# Reshaping a minibinder for dephospho-CoA kinase

Target, dephospho-CoA kinase: MARADGQRADRGEQAPPFVGLTGGLGAGKTTALALLRELGAATLSSDEVVHELLEQPEVVAEIAERFGERVLADGRVDRGRLAETVFADPEARRALEQILWPRVGAEVAAWRARAAAQQPPPRALVVEVPLLFEAGMEGAFDATIAVVADDSVRSERLVGRDQRALAERDRRQLPQHEKAARATFTVRNDGTIEQLRAQLSAVLATIAPCKARR

Starting binder, 67 residues: MSKYFKEILVFGRIYLLIFLLMIKPKNIGKIKGKPNEKAFKNYTKEEKKEYLEFIKEFEELKKEFKK

Predicted starting complex, target first:
Amino acid sequence: MARADGQRADRGEQAPPFVGLTGGLGAGKTTALALLRELGAATLSSDEVVHELLEQPEVVAEIAERFGERVLADGRVDRGRLAETVFADPEARRALEQILWPRVGAEVAAWRARAAAQQPPPRALVVEVPLLFEAGMEGAFDATIAVVADDSVRSERLVGRDQRALAERDRRQLPQHEKAARATFTVRNDGTIEQLRAQLSAVLATIAPCKARR
Amino acid sequence: MSKYFKEILVFGRIYLLIFLLMIKPKNIGKIKGKPNEKAFKNYTKEEKKEYLEFIKEFEELKKEFKK
């Protein structure tokens, strides 16, 4: 068979494509990543890495010790309170980074090791990046995926959330049509999980044709 | 300054660190790092100033990862 980049080489010797994924609030990025993992990609969510670190008891204890219990809500780190506490103080920002950076580094290294040991090898390495296009990061990836959904569908998924805060976040991002225009691929999450899965399967087939079982 | 913006600047630094740890060294130079004007339209003047300073810090970090 013809090679995708003229070098779709023997298995095990070709690095998988490095893919960035983003999407608007409520578009279904978490679902898309889960489906990509099921389809043979190794996935990483930047927001989930931070979220999970902030849930670790030892991290909570270090943060509370350094910044005071005022950054906690119900025994958990409150991201808003923490941001308010450290935002204007370079020393506080550095202290927070000192707590999180080694753990972030360890988690990324562990993720890379798991991806490298995966059998069969991952079809792609997919990283969810908040504000991917807003910060001009797309050039670092071999391809990008925008996950989009109709406004009504996104609104329905955000019921029960703080609507004013979410609208504020949404206004500070590029509109979904702009993300779609910039991304290498766009997938729509307006229907069933199986419809989204089919789109993601087609994306992977385009950038990383499956070789191991065929 | 909005609470969302403060959160993005504080945690955005960690997201960028994750990103720099993940990308191939050869691709670091392909990151433009410039603000997208359409994304800026709803930022206050103070928020734009802080975002530009954040981008400046990011450019310095990129240099460290390129060695």
């Amino acid at each position: 068979m013809a090679r995708a980049d003229g070098q779709r080489a023997d298995r095990g010797e070709q690095a998988p494509p490095f893919v960035g994924l983003t999407g608007g609030l409520g578009a279904g990025k978490t679902t898309a990543l889960a489906l990509l993992r099921e389809l043979g990609a190794a996935t990483l969510s930047s927001d989930e890495v931070v979220h999970e670190l902030l849930e670790q008891p030892e991290v909570v204890a270090e943060i509370a010790e350094r910044f005071g219990e005022r950054v906690l809500a119900d025994g958990r780190v409150d991201r808003g309170r923490l941001a308010e506490t450290v935002f204007a103080d370079p020393e506080a920002r550095r202290a927070l980074e000192q707590i999180l950076w080694p753990r972030v580094g360890a988690e990324v290294a562990a993720w890379r090791a798991r991806a490298a040991a995966q059998q069969p090898p991952p079809r792609a390495l997919v990283v969810e990046v908040p504000l991917l296009f807003e910060a001009g990061m797309e050039g670092a990836f071999d391809a990008t995926i925008a996950v989009v959904a109709d406004d009504s569908v996104r609104s329905e998924r955000l019921v029960g959330r703080d609507q004013r805060a979410l609208a504020e976040r949404d206004r500070r991002q590029l509109p979904q049509h702009e993300k779609a225009a910039r991304a290498t691929f766009t997938v729509r999450n307006d229907g069933t999980i199986e419809q989204l899965r089919a789109q993601l399967s087609a994306v992977l087939a385009t950038i990383a044709p499956c070789k191991a079982r065929r | 300054m909005s609470k969302y913006f403060k959160e993005i600047l504080v945690f955005g630094r960690i997201y960028l660190l994750i990103f720099l740890l993940m990308i191939k060294p050869k691709n670091i130079g392909k990151i433009k790092g410039k603000p997208n004007e359409k994304a800026f339209k709803n930022y206050t003047k103070e928020e734009k100033k802080e975002y530009l300073e954040f981008i400046k810090e990011f450019e310095e970090l990129k240099k460290e990862f390129k060695k």

The binder's long first helix lay across a largely hydrophobic target surface that included Val50, Phe87, Trp101, Val108 and Met137. Charged target residues such as Asp47, Glu84 and Arg172 offered polar partners, and the binder's later loops and helices reached the target stretch from Glu134 to Ala140.

All structures and binding changes here came from computation, not from experiment. Each round applied substitutions to the best design so far, called the incumbent.

## Round 1: F19I

Binder Phe19, in the first helix, packed against target Met137, Ala140 and Phe141. The F19I variant was predicted to bind more avidly than the starting design and became the incumbent. Isoleucine kept Met137 and Phe141 and exchanged Ala140 for Val129. A compact, branched side chain probably fitted this greasy pocket better than a flat ring.

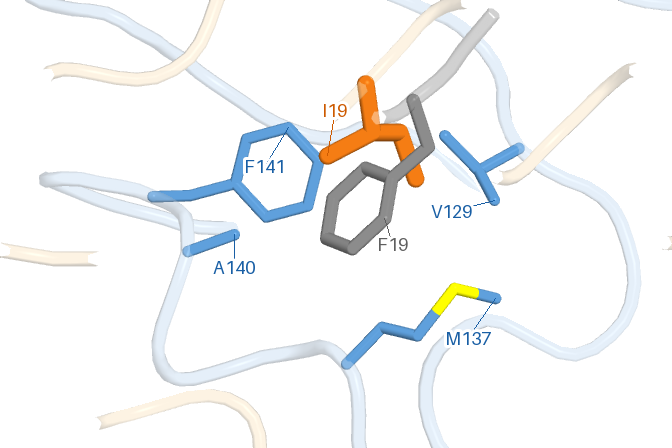
F19I beside target Val129, Met137, Ala140 and Phe141, with the old side chain gray, the new one orange and target residues blue. Each close-up shows one of several predicted models, with close polar atoms joined by dashes; the text goes by what most predictions agree on, which may be fewer bonds.

## Round 2: Y4F, L17K and I55L

Binder Tyr4 touched target Arg169 and hydrogen-bonded to Gln173, Leu17 lay against target Trp101 and Val104, and Ile55 had no steady target contact. Predicted affinity stayed about level, so the incumbent remained. Phe4 traded its hydrogen bond for packing on target Leu131. Lys17 kept both neighbors, presumably through its hydrocarbon stem, and bonded to the Trp101 backbone. Leu55 made no steady contact either. The substitutions may have been individually neutral or offset one another.

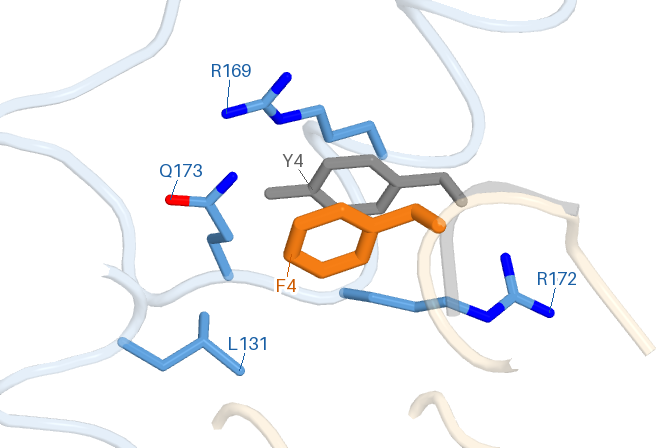
Y4F with target Leu131, Arg169, Arg172 and Gln173.

## Round 3: Y15Q and E50D

Binder Tyr15 packed on target Ser46 and Pro130 and hydrogen-bonded to Asp47 and Arg79, while Glu50 in the fourth helix touched target Phe87. Modelled against the target, the pair lost affinity and was discarded. Asp50 still touched Phe87, and Gln15 held Asp47 but missed Arg79. Losing the rigid ring that linked two charged partners was the likelier cost.

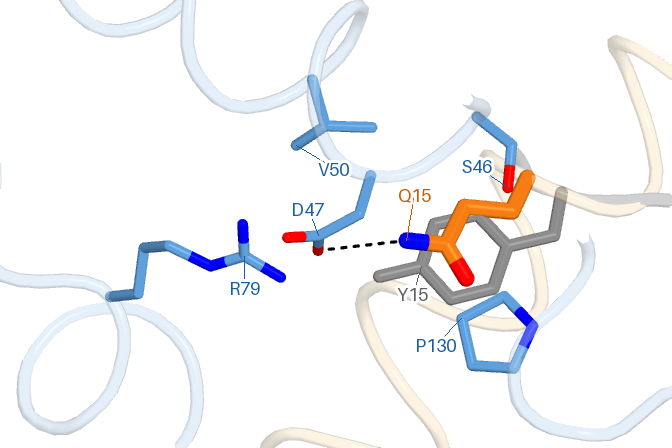
Y15Q with target Ser46, Asp47, Val50, Arg79 and Pro130.

## Round 4: K6I and E7L

Binder Lys6 formed a salt bridge with target Glu84 and packed on Phe87. Glu7 touched target Ala83 and hydrogen-bonded to the Gly80 backbone. The variant was expected to bind less avidly than the incumbent and was dropped. Both new side chains packed on Ala83, but neither polar bond survived. Hydrophobic contact apparently did not repay that loss.

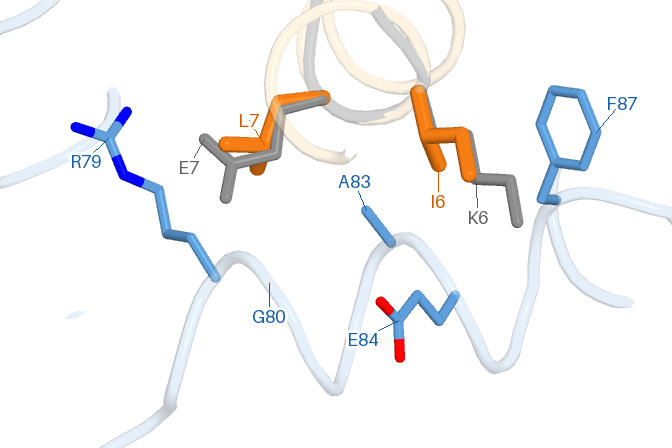
K6I and E7L with target Arg79, Gly80, Ala83, Glu84 and Phe87.

## Round 5: I19Y and K24F

Binder Ile19 sat among target Val129, Met137 and Phe141, and loop residue Lys24 paired with target Asp142. Computed affinity fell, and the incumbent stayed. Tyr19 lost Phe141, while Phe24 gave up the salt bridge and only grazed target Arg112. A ring at position 19 again looked a poorer fit, although the missing charge pair could also explain the decline.

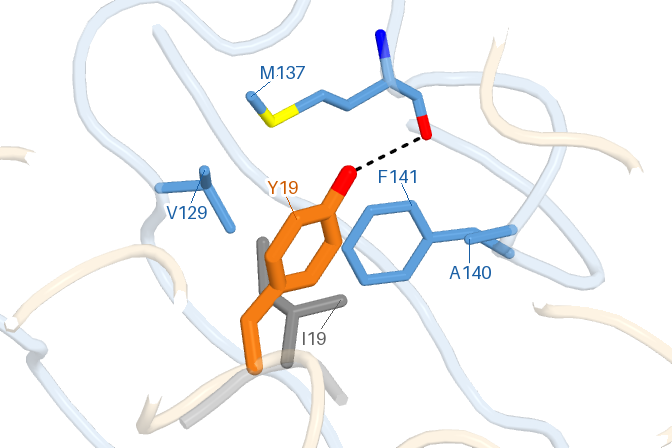
I19Y with target Val129, Met137, Ala140 and Phe141.

## Round 6: Y4F, M22L and Y51F

Binder Tyr4 contacted target Arg169 and Gln173. Met22, ending the first helix, lay among target Phe18, Val108, Trp111 and Val127, and Tyr51 hydrogen-bonded to the target's Glu134 backbone. The combination brought a predicted gain in affinity and became the incumbent.

Phe4 packed on target Arg169 and Arg172, Leu22 exchanged Val127 for Arg112, and Phe51 rested on Ala135. Both tyrosine hydrogen bonds were evidently dispensable in this combination. Leucine, being less flexible than methionine, may have been cheaper to fix in the pocket, but no substitution was tested alone.

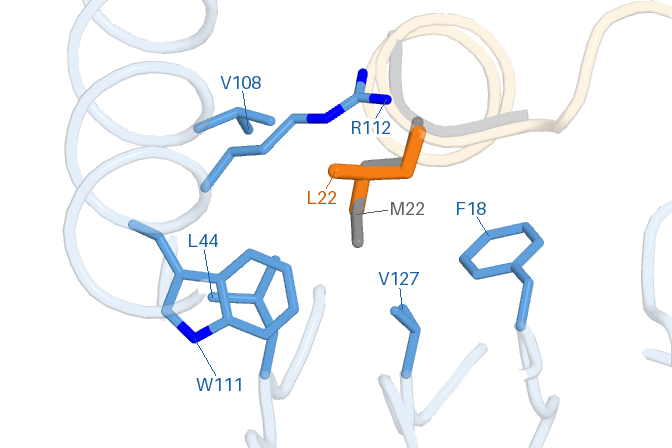
M22L with target Phe18, Leu44, Val108, Trp111, Arg112 and Val127.

## Round 7: V10I

Binder Val10 packed against target Ala83, Val86 and Phe87. The V10I variant was predicted to bind about as well as the incumbent and was not adopted. Isoleucine kept all three contacts and reached target Arg93. There seemed to be room for another carbon, but little reward for it.

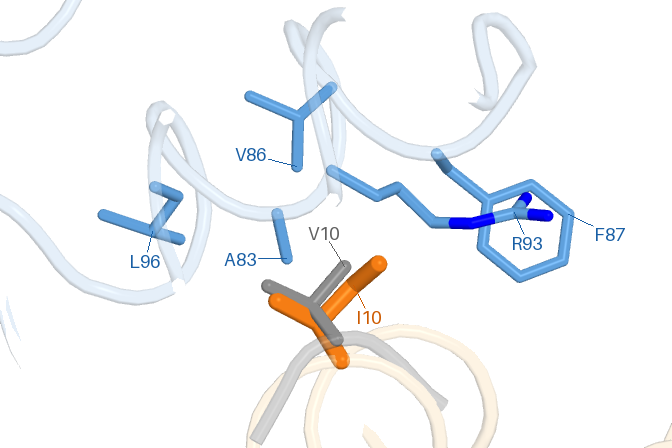
V10I with target Ala83, Val86, Phe87, Arg93 and Leu96.

## Round 8: Y43F and E47D

Binder Tyr43, in a loop, packed on target Arg172, and Glu47 formed a salt bridge with the same arginine. Predicted affinity went down, so neither substitution was kept. Both interactions persisted, although binder Phe4 and Phe5 lost touch with Arg172. The shorter acid may have repositioned the arginine, but the contacts gave no firm explanation.

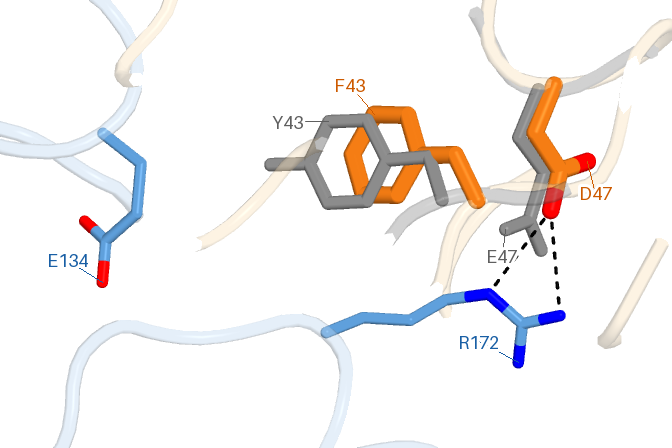
Y43F and E47D with target Glu134 and Arg172.

## Round 9: L21I and Y43I

Binder Leu21 touched target Val108 and hydrogen-bonded through its backbone to Arg112, while Tyr43 lay against target Arg172. The model assigned this pair a loss in affinity, and the incumbent stood. Ile21 preserved both interactions, whereas Ile43 scarcely reached Arg172. An aromatic face probably supported the flat guanidinium group better than a short branched chain.

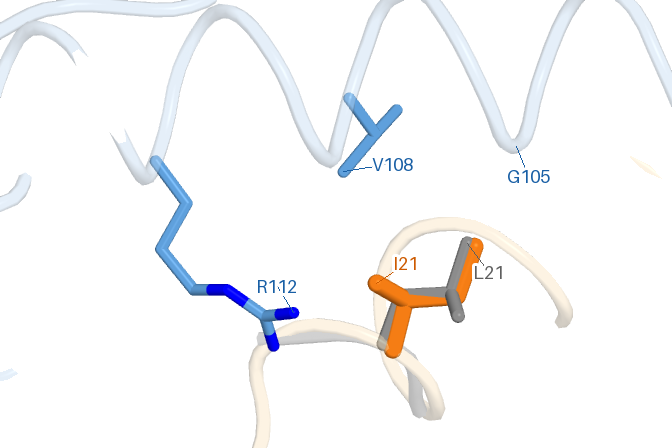
L21I with target Gly105, Val108 and Arg112.

## Round 10: R13S, L21I and L22D

Binder Arg13 paired with target Glu97 and packed on Trp101. Leu21 contacted target Val108 and Arg112, and Leu22 occupied the pocket lined by Phe18, Val108 and Trp111. The variant was predicted to bind far less avidly than the incumbent and was discarded.

Ser13 replaced its salt bridge with hydrogen bonds, and Ile21 lost the backbone bond. Asp22 paired with target Arg112 but left Val108 and Trp111. Placing a carboxylate in a hydrophobic pocket, where shedding water is costly, was plausibly the largest penalty.

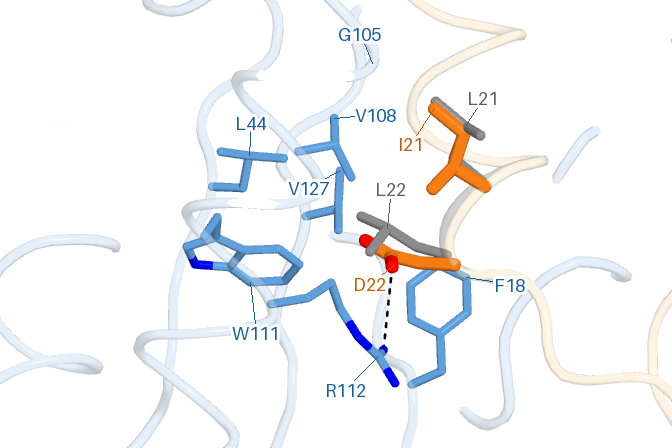
L22D and L21I with target Phe18, Leu44, Gly105, Val108, Trp111, Arg112 and Val127.

## Round 11: I19A and A39N

Binder Ile19 contacted target Val129, Met137 and Phe141, and Ala39 in the third helix touched target Glu134 and Leu174. Computed affinity dropped, leaving the incumbent in place. Ala19 no longer reached Phe141, and Asn39 lost Glu134. Alanine probably underfilled the pocket, though Asn39 may have shared the blame.

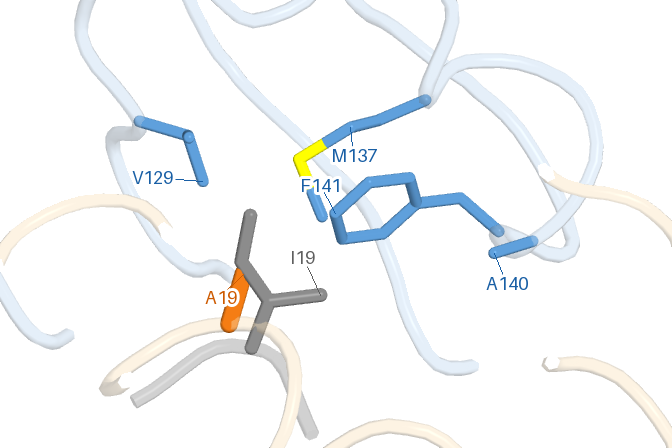
I19A with target Val129, Met137, Ala140 and Phe141.

## Round 12: G33A and I55L

Binder Gly33, in a loop, only brushed target Gly136, and Ile55 by now packed on target Ala135. The pair gave a modelled gain in affinity and became the incumbent. Leu55 kept Ala135, while the backbones of both Ala33 and binder Lys34 hydrogen-bonded to that of Gly136. Alanine may have steadied the loop in a shape suited to this pairing, although leucine's share could not be separated.

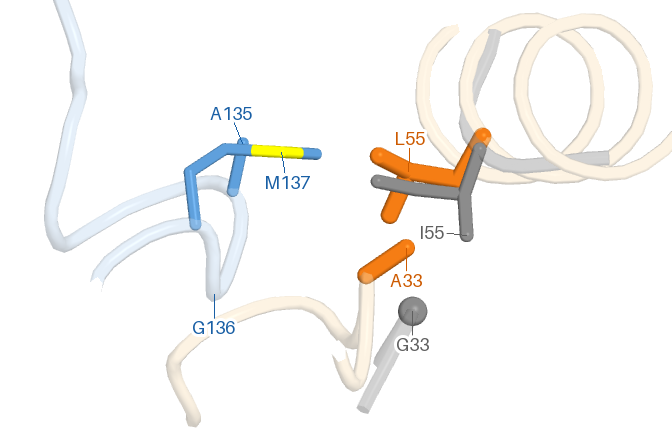
G33A and I55L with target Ala135, Gly136 and Met137.

## Round 13: A33M

Binder Ala33 made a backbone hydrogen bond with target Gly136. The A33M variant was expected to bind less avidly than the incumbent and was not kept. Methionine packed on target Met137, but the backbone bonds from positions 33 and 34 both disappeared. The larger side chain probably displaced the loop.

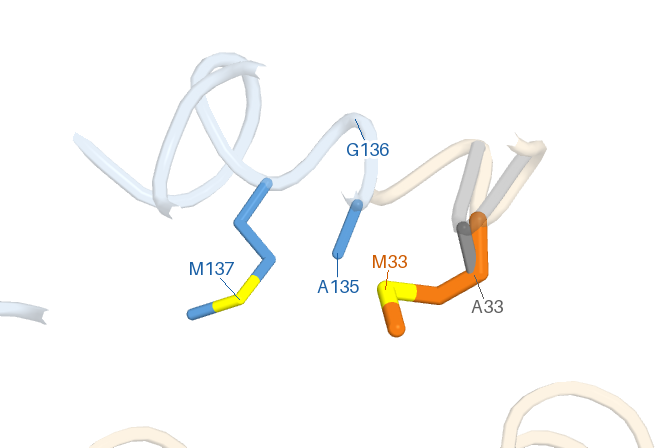
A33M with target Ala135, Gly136 and Met137.

## Round 14: Y15L and K38Q

Binder Tyr15 hydrogen-bonded to target Asp47 and Arg79, and Lys38 formed a salt bridge with target Glu178. Predicted affinity declined, and the incumbent held. Leu15 packed on target Ser46 and Val129 without either hydrogen bond, while Gln38 touched Glu178 without a charge to pair with it. Together with round 3, this suggested that position 15 benefited from both tyrosine's reach and its hydroxyl.

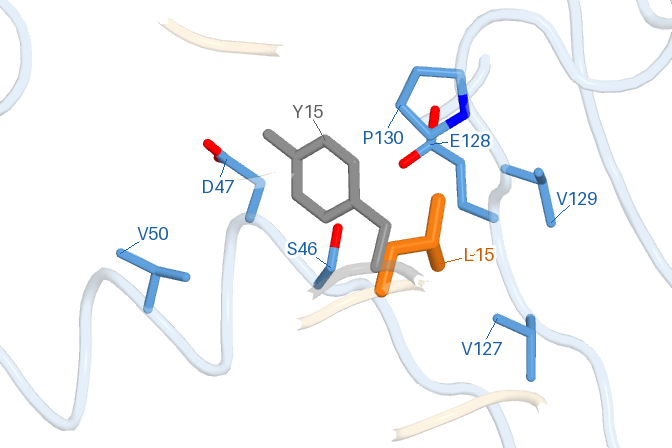
Y15L with target Ser46, Asp47, Val50, Val127, Glu128, Val129 and Pro130.

## Round 15: K6Y, I8K and V10P

In the binder's first helix, Lys6 paired with target Glu84, Ile8 touched Leu131, and Val10 packed on Ala83, Val86 and Phe87. The trio produced a large predicted loss in affinity and was rejected. Tyr6 lost the salt bridge, Lys8 left Leu131 to pair with target Asp47, and Pro10 retained only Val86. Proline cannot donate a backbone hydrogen bond and may have distorted the helix, compounding the other losses.

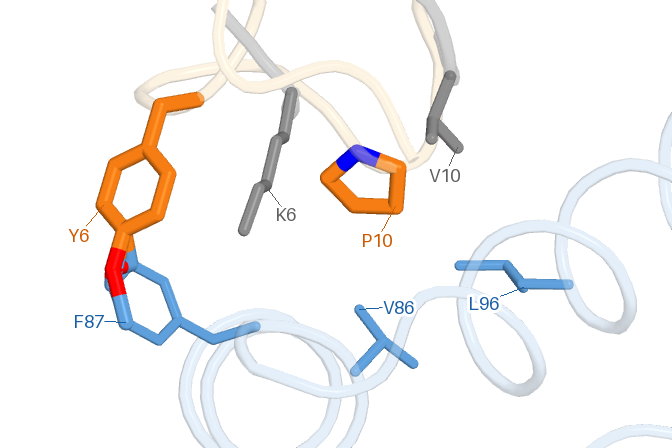
V10P and K6Y with target Val86, Phe87 and Leu96, the old binder overlaid on the new pose.

## Round 16: K6F, L16Q and K34P

Binder Lys6 paired with target Glu84, Leu16 touched Met137, and the Lys34 backbone bonded to Gly136. The variant was predicted to bind less avidly, so the incumbent remained. Phe6 packed on target Ala83, Glu84 and Phe87 without a salt bridge, and neither Gln16 nor Pro34 held a steady contact. Binder Ala33 and Asn36 also lost their backbone bonds to the target, suggesting that proline had disturbed the loop.

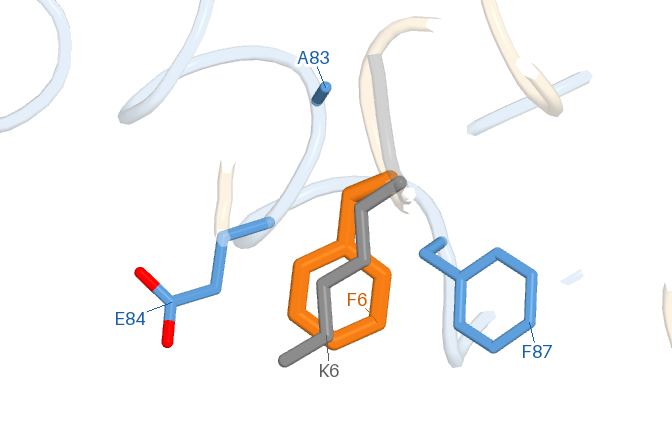
K6F with target Ala83, Glu84 and Phe87.

## Round 17: K34L and L55Y

Binder Lys34 bonded through its backbone to target Gly136, and Leu55 rested on target Ala135. Modelled affinity went down, and the pair was set aside. Tyr55 added a hydrogen bond to the Ala135 backbone, but Leu34 lost steady contact and binder Phe51 left target Glu134. Either substitution might have loosened the fit along this stretch.

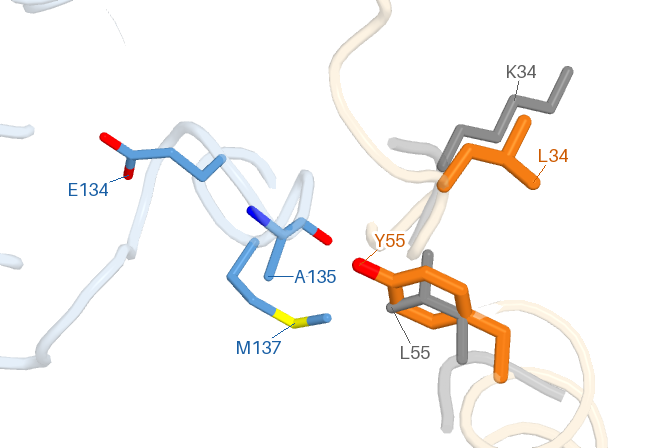
L55Y and K34L with target Glu134, Ala135 and Met137.

## Round 18: S2Y, E7W and N36Y

Binder Ser2 lay lightly against target Glu168 and Arg172. Glu7 contacted target Arg79, Gly80 and Ala83, while Asn36 touched Leu174 and bonded backbone to backbone with Glu134. The variant showed a large computed loss in affinity and was discarded. The binder shifted on the target, Tyr2 merely grazed Glu168, and neither Trp7 nor Tyr36 kept a steady contact. Three bulky rings were probably more than the original arrangement could accommodate.

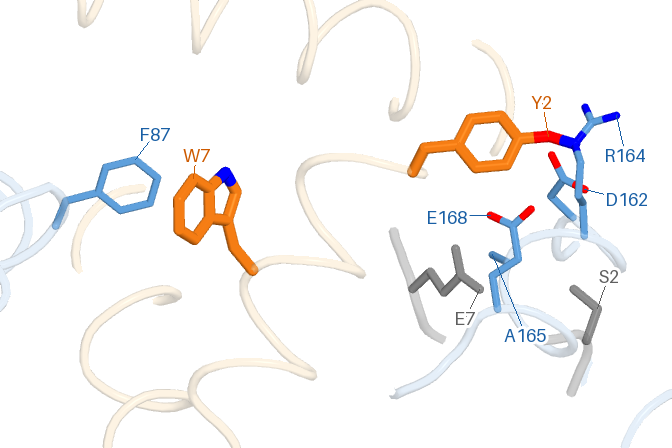
E7W and S2Y with target Phe87, Asp162, Arg164, Ala165 and Glu168, the old binder overlaid on the new pose.

## The resulting design

The best design was the incumbent from round 12, carrying Y4F, F19I, M22L, G33A, Y51F and I55L. It was predicted to bind far better than the starting design, with a confidently modelled interface.

Final binder: MSKFFKEILVFGRIYLLIILLLIKPKNIGKIKAKPNEKAFKNYTKEEKKEFLEFLKEFEELKKEFKK

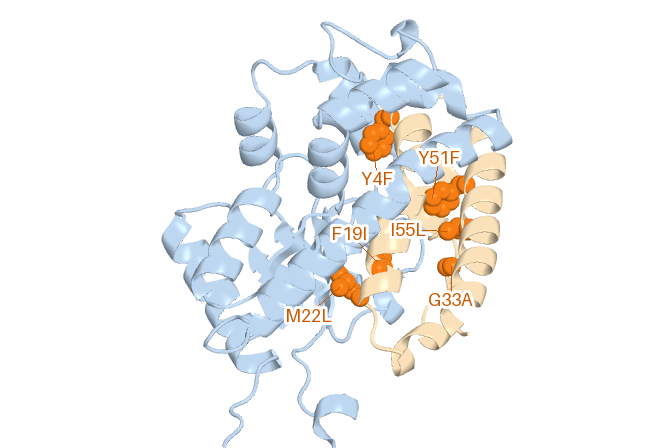
The whole final complex, with the target pale blue, the binder pale orange and side chains differing from the start as orange spheres.

## What this target wants from a binder

The predictions favored a continuous hydrophobic face on the binder's first helix, including Val10, Phe11, Ile14 and Ile18, though only the first of these was varied. Isoleucine suited position 19, against target Val129, Met137 and Phe141, and leucine suited position 22, against Phe18, Val108 and Trp111.

They also favored keeping the binder's polar partners: Tyr15 for target Asp47 and Arg79, Lys6 for Glu84, Glu7 for the Gly80 backbone, and Tyr43 with Glu47 for Arg172. Variants that gave up the salt bridges of binder Arg13, Lys24 or Lys38 also fared worse, always alongside other substitutions. Alanine at binder position 33, with Lys34 retained, supported backbone pairing with target Gly136.

The models argued against a charge at binder position 22, proline at 10 or 34, bulk at 33, and trading established polar bonds for hydrophobic contact at 6, 7 or 15. Since most substitutions came in groups, the firmest predicted preferences were those tested singly: isoleucine over phenylalanine at 19, and alanine over methionine at 33.